Biochemist: The target is bacterial ribosome-binding factor A, in a sequence that may be one domain of it: MKAAGIRAVRVGDHIQREIAVLLMRRVRDPRVEGVTVTGVRVSADLRMARVFFSVMGGKEDIRRAQAGLDSARGFIRREMGHHLEMKYVPEIMFVHDASLEMGRHLEQLLDEIGRGGMPDD
The binder is a nanobody, numbered sequentially along the chain, and it starts as: QVQLVETGGGLVQAGGSLRLSCAASGNISSFNAMGWYRQAPGKQRELVAAISSTGTTNYADSVQGRFTISRDNAKNAVYLQMNSLTPEDTAVYFCNALSGKGPGSDDDYEYWGQGTQVTVSS

Backbone model:
Amino acid sequence: MKAAGIRAVRVGDHIQREIAVLLMRRVRDPRVEGVTVTGVRVSADLRMARVFFSVMGGKEDIRRAQAGLDSARGFIRREMGHHLEMKYVPEIMFVHDASLEMGRHLEQLLDEIGRGGMPDD
Amino acid sequence: QVQLVETGGGLVQAGGSLRLSCAASGNISSFNAMGWYRQAPGKQRELVAAISSTGTTNYADSVQGRFTISRDNAKNAVYLQMNSLTPEDTAVYFCNALSGKGPGSDDDYEYWGQGTQVTVSS
Repeated sequence: MKAAGIRAVRVGDHIQREIAVLLMRRVRDPRVEGVTVTGVRVSADLRMARVFFSVMGGKEDIRRAQAGLDSARGFIRREMGHHLEMKYVPEIMFVHDASLEMGRHLEQLLDEIGRGGMPDD
Repeated sequence: QVQLVETGGGLVQAGGSLRLSCAASGNISSFNAMGWYRQAPGKQRELVAAISSTGTTNYADSVQGRFTISRDNAKNAVYLQMNSLTPEDTAVYFCNALSGKGPGSDDDYEYWGQGTQVTVSS
């Protein structure tokens, strides 16, 4: 089943804006420098929010960003909760945006096809 | 076509422990989040614990320190160790899993198990 309805989408958009501001202005952990929030998906019951992020670099940069975000999670949830008019503030889970990895994988596959000289037409 | 199957529920005395297990069937390579919710009679379903693919955990305040969530990414399985149980923990416990590679992914789905009853007697 698809993950979200209209209310979950609206809450997700609000959370995305709040977290982007917090990461820019309030979180001082150097591990989150250069992190971009690429989107937020909120569960149907509005109790959990997956906050997708990207960062330049490879696996080590992703692990570093993940650790910094996870360390700041409680602070970020508390600060954004000041602006939410909900009975419960969603729990936050930071998730790396693997969709950018798909773009690189596709480019690698296209290079392999050209290098092999064996098109599948 | 993905199914989540919970096991490990049952009846236990206050102060006791239970371990819930949940495994996914079907052709899904990974979940980026898994967790446990519970619903007591007459109450809304509430998040109990969640775990990301990297092992980051979140717990409801009412279970912090008593419950431990873990996962086995190779098996697409999640576990909940419940210690120091009280009658207030009596509920149906549901396994939950979330997929998707990014915020706009068409393969972003939310999966639920059928639930397993946990009953804590005084």
All structures and effects discussed here are computed from modelled interfaces, and none has been measured by experiment. Take S99K with D106S first. Both residues sit in CDR3. Ser99 makes a backbone hydrogen bond to the target's Arg50, while Asp106 has no steady contact. Describe the predicted binding consequence of this variant.

Structural biologist: Decline, and a large one by prediction, so the starting design stays the current lead. The variant can't be placed against the target with confidence, so there are no new contacts to read. A likely reason is charge: the pair adds a positive side chain and removes a negative one, close to a target surface that carries Arg41 and Arg50. The two swaps can't be told apart.

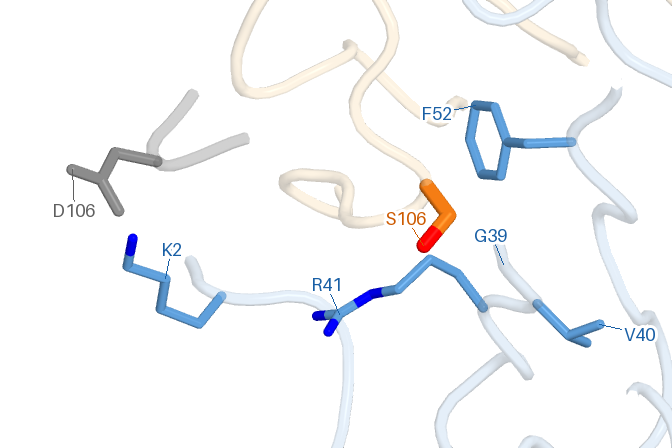
Close-up of D106S laid onto the earlier design's pose, with the old side chain gray, the new one orange and the target's Lys2, Gly39, Val40, Arg41 and Phe52 blue. Each close-up shows one of several predicted models, with close polar atoms joined by dashes; a bond that most other predictions lack is treated as absent in the text.

Biochemist: Next, N32L with A33M, both in CDR1. Asn32 hydrogen-bonds to the target's Arg50 and packs against Val95, and Ala33 rests on Met93. Is binding lost with this variant?

Structural biologist: Yes, predicted binding declines sharply, and the starting design remains the lead. Again the model settles on no reliable placement. Leucine's side chain can't hydrogen-bond, so losing the link to Arg50 probably contributes, though A33M may share the blame.

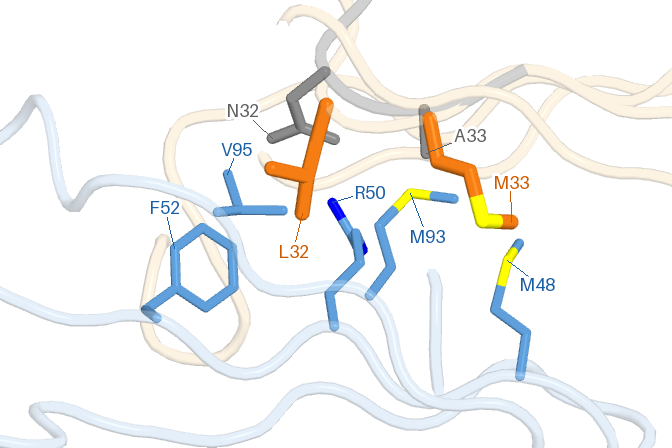
Close-up of N32L and A33M laid onto the earlier design's pose, with the target's Met48, Arg50, Phe52, Met93 and Val95.

Biochemist: Now a single swap in CDR3, G102I. Gly102 only grazes the target's Phe52, Asp97 and Ser99. Can you tell me whether predicted binding gets better or worse?

Structural biologist: Worse, most likely, by a plain margin, so the lead is unchanged. The bound arrangement is no longer confidently modelled. Glycine has no side chain, and my inference is that a bulky isoleucine is hard to fit so close to the target.

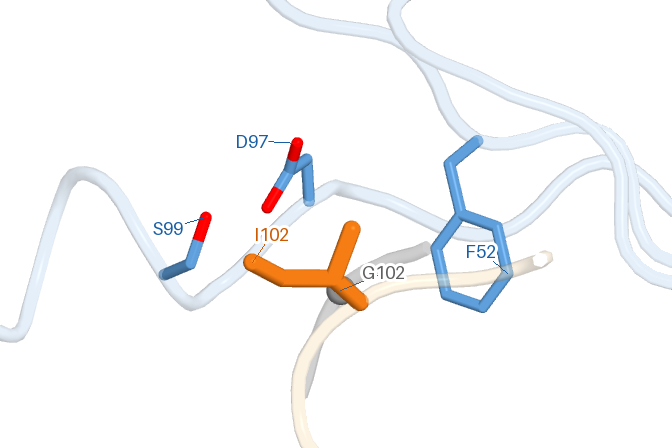
Close-up of G102I laid onto the earlier design's pose, with the target's Phe52, Asp97 and Ser99.

Biochemist: Stay in that loop with K101M plus G102H. Lys101 pairs backbone to backbone with the target's Ala98 and Ser99 and packs on Ala98; Gly102 is as before. A verdict on the predicted consequence?

Structural biologist: Decline, again a large one in the predictions, and the starting design still leads. No trustworthy pose comes out, so the fate of the backbone pairing can't be read. Histidine puts bulk where glycine had none, which may be part of the trouble, but K101M could matter as well.

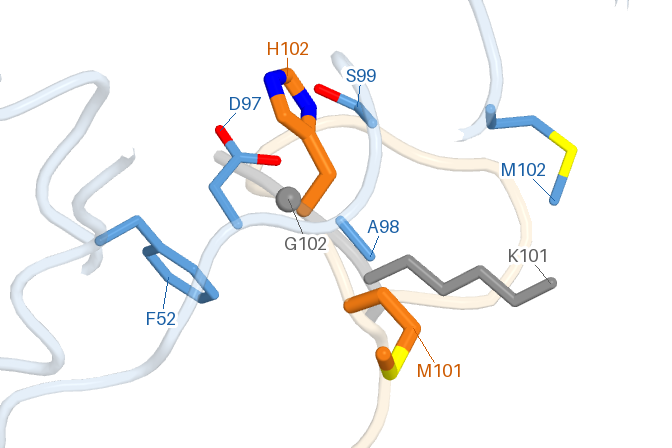
Close-up of K101M and G102H, with the target's Phe52, Asp97, Ala98, Ser99 and Met102.

Biochemist: Then A33I with P103I, one swap in CDR1 and one in CDR3. Ala33 rests on the target's Met93, and Pro103 packs on Gly39 and Phe52. Is binding lost?

Structural biologist: No, it's predicted to be gained, by a plain margin, and this variant becomes the current lead. Ile33 now packs on Arg50, Met93 and Val95. Ile103 reaches Thr38, Gly39 and Phe52, and its backbone hydrogen-bonds to Asp97 and Ser99. Elsewhere, Asn58 gains a hydrogen bond to Glu91 and Gly104 a backbone one to Ser99, while Tyr37, Ser52 and Thr54 each lose a packing contact. The likely reason is that larger nonpolar side chains cover more of the target here, though the two swaps can't be credited separately.

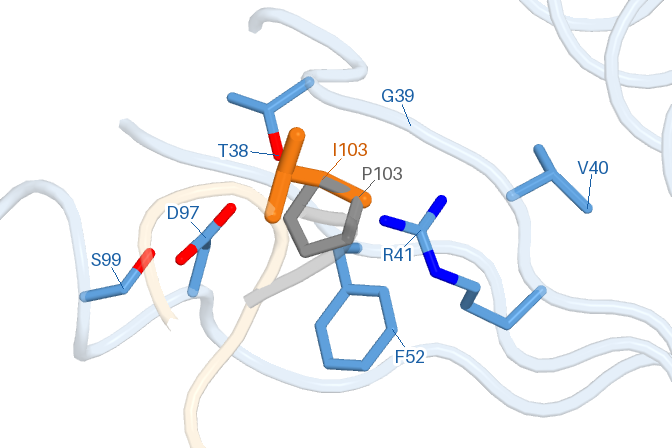
Close-up of P103I, with the target's Thr38, Gly39, Val40, Arg41, Phe52, Asp97 and Ser99.

Biochemist: On that lead, try L98F with K101W in CDR3. Leu98 packs on the target's Arg50. Lys101 keeps its backbone pairing with Ala98 and Ser99 and also packs on Ala98, Ser99 and Met102. Does predicted binding get better or worse?

Structural biologist: Worse, most likely, to a plain degree, so the lead holds. Phe98 actually touches more, namely Ser43, Met48 and Arg50, and Leu47 picks up Met48. Trp101, however, keeps only the backbone pairing with Ala98 and loses its packing. That loss may outweigh the gain, perhaps because tryptophan's broad ring suits the spot poorly.

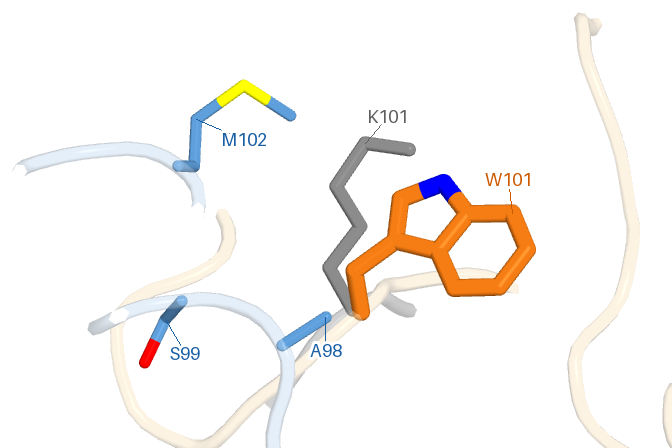
Close-up of K101W, with the target's Ala98, Ser99 and Met102.

Biochemist: A small one in CDR2: A50S. Ala50 makes only slight contact with the target's Met48 and Met93. What is the predicted consequence?

Structural biologist: Improvement, a plain one by prediction, and A50S joins the lead. Ser50 makes the same slight contacts as alanine did. Thr56 now packs on Arg73 and Ile103 on Arg41, but how a serine at 50 would cause that isn't clear, so the contacts don't really explain the gain.

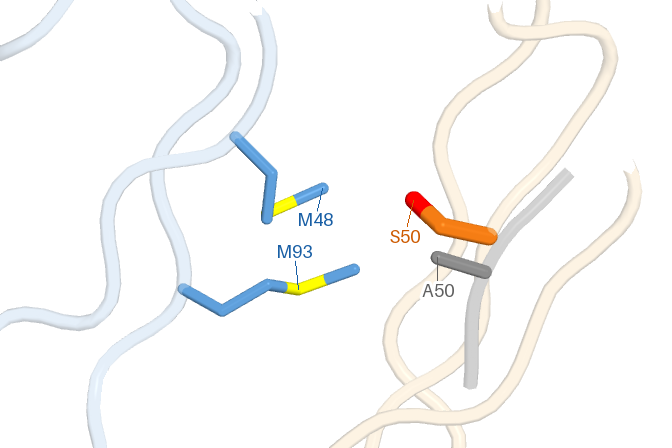
Close-up of A50S, with the target's Met48 and Met93.

Biochemist: Two CDR3 glycines next, G100A and G104S. Gly100 lies lightly against the target's Arg50 and Phe52, and Gly104 makes a backbone hydrogen bond to Ser99. Is binding lost?

Structural biologist: Yes, a large decline is predicted, and the lead stays put. The model offers no dependable pose. Alanine and serine are both small, so the loop may need glycine's flexibility as well as its lack of bulk, but the pair doesn't show which position matters more.

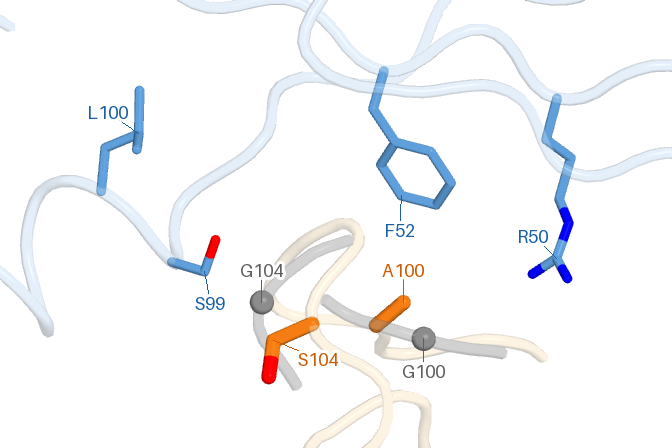
Close-up of G104S and G100A, with the target's Arg50, Phe52, Ser99 and Leu100.

Biochemist: Now T56I in CDR2 with L98N in CDR3. Thr56 hydrogen-bonds to the target's Asp70 and packs on Arg73 and Met93; Leu98 packs on Arg50. Better or worse, by prediction?

Structural biologist: Worse, most likely, and by a lot, so this variant is dropped. Ile56 still packs on Asp70, Arg73 and Met93 but has no hydrogen bond to Asp70, which a nonpolar side chain can't make. Asn98 still sits on Arg50. Further along CDR3, Ile103 gains packing on Phe52, but Lys101, Ile103 and Gly104 all lose contacts with Ser99. Both swaps may contribute.

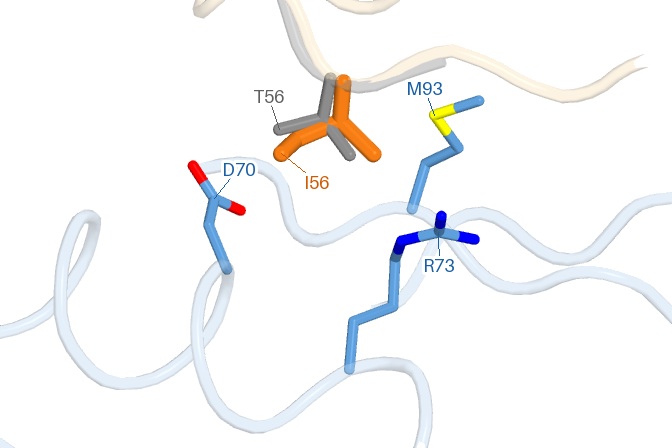
Close-up of T56I, with the target's Asp70, Arg73 and Met93.

Biochemist: Two asparagines in CDR2: S50N and T54N. Ser50 just brushes the target's Met48 and Met93, while Thr54 packs on Gln66 and hydrogen-bonds to Asp70. A verdict on the predicted effect?

Structural biologist: Decline, a plain one as modelled, so the lead keeps Ser50 and Thr54. Both asparagines reproduce the contacts of the residues they replace. The visible loss is in CDR3, where Glu110 gives up its packing on Ser43 and its hydrogen bond to the backbone of Ala44. Why swaps in CDR2 would disturb it, the contacts don't say.

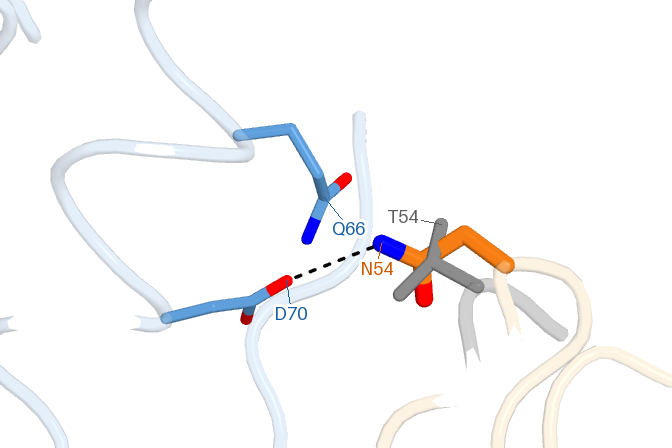
Close-up of T54N, with the target's Gln66 and Asp70.

Biochemist: Back to Gly100, this time alone, with G100D. The glycine lies lightly against Arg50 and Phe52, and the new side chain would be negative beside a positive arginine. Is binding lost?

Structural biologist: Yes, predicted binding falls steeply, and the lead is unchanged. No confident arrangement emerges. The opposite charge evidently doesn't rescue the variant, which suggests that any side chain at 100 is hard for this loop to accommodate.

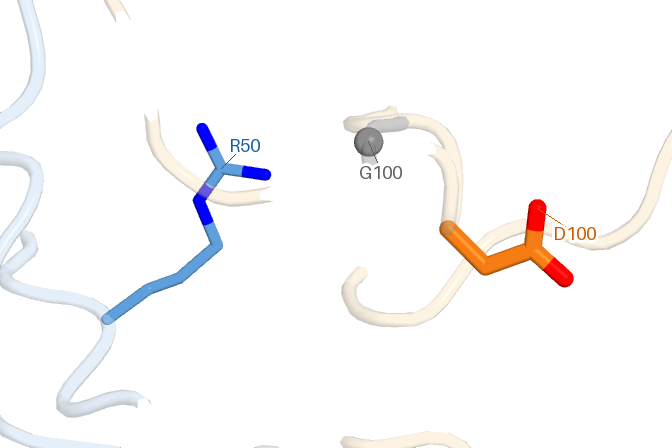
Close-up of G100D laid onto the earlier design's pose, with the target's Arg50.

Biochemist: T56V with G102Y, then. Thr56 has its hydrogen bond to Asp70 and its packing on Arg73 and Met93, and Gly102 grazes Phe52, Asp97 and Ser99. Which way does predicted binding go?

Structural biologist: For the worse, most likely, and heavily, so neither swap is kept. The interface can't be modelled reliably. Valine is close to threonine in size but can't hydrogen-bond through its side chain, and tyrosine is far bulkier than glycine. Either could be responsible.

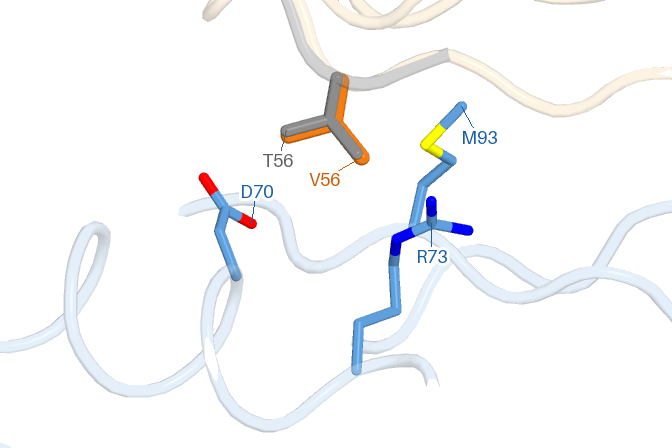
Close-up of T56V laid onto the earlier design's pose, with the target's Asp70, Arg73 and Met93.

Biochemist: N32L again, now with N58Y in CDR2. Asn32 still hydrogen-bonds to Arg50 and packs on Val95, and Asn58 packs on the target's Glu91. The predicted consequence?

Structural biologist: Decline, a large one in the computed ranking, and the lead carries on as it was. There is no firm pose to inspect. Losing the hydrogen bond to Arg50 is again a plausible cause, with the large tyrosine as a possible second.

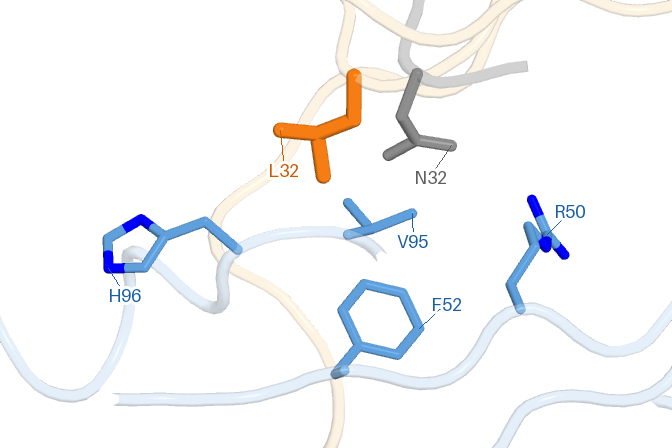
Close-up of N32L, with the target's Arg50, Phe52, Val95 and His96.

Biochemist: Position 58 once more, with N58G alongside K101R. Asn58 packs on Glu91. Lys101 pairs by backbone with Ala98 and Ser99 and packs on both. Is binding lost?

Structural biologist: No, a plain gain is predicted, and this variant becomes the current lead. Gly58 only skims Arg73, Glu91 and Met93. Arg101 keeps both backbone hydrogen bonds and packs on Ala98 and Met102, and Ile33 now reaches Met48. Arginine preserves lysine's length and positive charge, which may be why the loop holds its place. How much each swap adds is unknown.

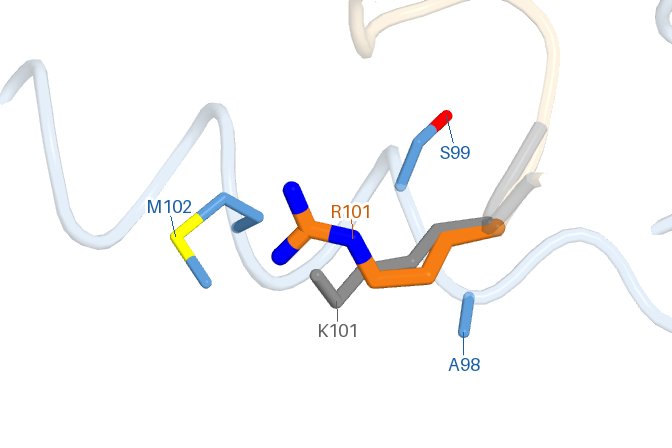
Close-up of K101R, with the target's Ala98, Ser99 and Met102.

Biochemist: And E110Y, near the end of CDR3? Glu110 packs on the target's Ala3 and Ser43, and its side chain hydrogen-bonds to the backbone of Ala44. Better or worse?

Structural biologist: Worse, most likely, with a large predicted drop, so Glu110 stays. The model finds no convincing pose. Tyrosine is bulkier and lacks the negative charge, so it probably can't replace glutamate's contacts.

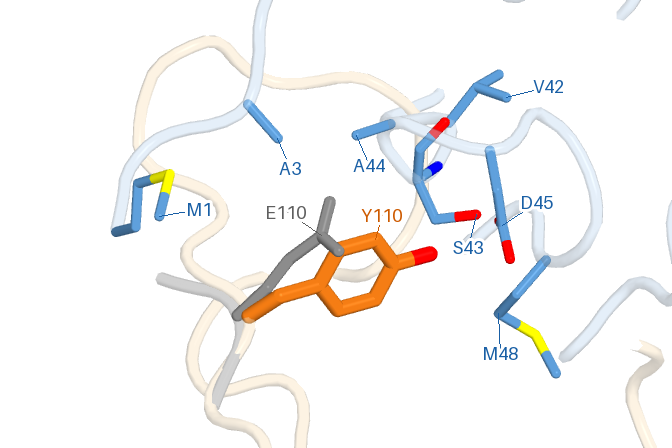
Close-up of E110Y laid onto the earlier design's pose, with the target's Met1, Ala3, Val42, Ser43, Ala44, Asp45 and Met48.

Biochemist: Which design is best overall, then?

Structural biologist: The one carrying A33I, A50S, N58G, K101R and P103I, which is predicted to bind far better than the starting nanobody. Its sequence is: QVQLVETGGGLVQAGGSLRLSCAASGNISSFNIMGWYRQAPGKQRELVASISSTGTTGYADSVQGRFTISRDNAKNAVYLQMNSLTPEDTAVYFCNALSGRGIGSDDDYEYWGQGTQVTVSS

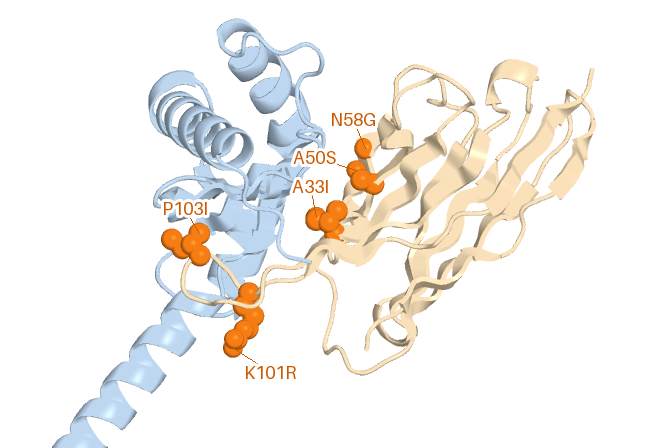
The whole final complex, with the target pale blue, the binder pale orange and the side chains that differ from the start shown as orange spheres.

Biochemist: So what does this target want from a binder?

Structural biologist: The predictions favor a compact CDR3 lying along the target's Asp97, Ala98 and Ser99, with glycines at 100, 102 and 104. Single swaps at 100 and 102 both hurt; 104 was changed only together with 100, so its case is weaker. At 101 they favor a long, positively charged side chain, lysine or arginine, over methionine or tryptophan, though always in paired swaps. Isoleucine suits 103, where it packs on Thr38, Gly39 and Arg41, and 33, where it packs on Met48, Arg50 and Met93, but those two arrived together.

Polar anchors matter too. Asn32 bonds to Arg50 and Thr56 to Asp70, and nonpolar replacements fell each time, always with a partner swap. Glu110 should stay, on the evidence of a single swap. Asp108 forms a salt bridge with Arg50 and was never varied. At 50, serine alone helped, while asparagine came in a losing pair. At 58, glycine is acceptable and tyrosine doubtful. Leu98 is the safest choice so far.

What to avoid is bulk at the CDR3 glycines, loss of the polar partners for Arg50 and Asp70, and, more tentatively, added positive charge near Arg50.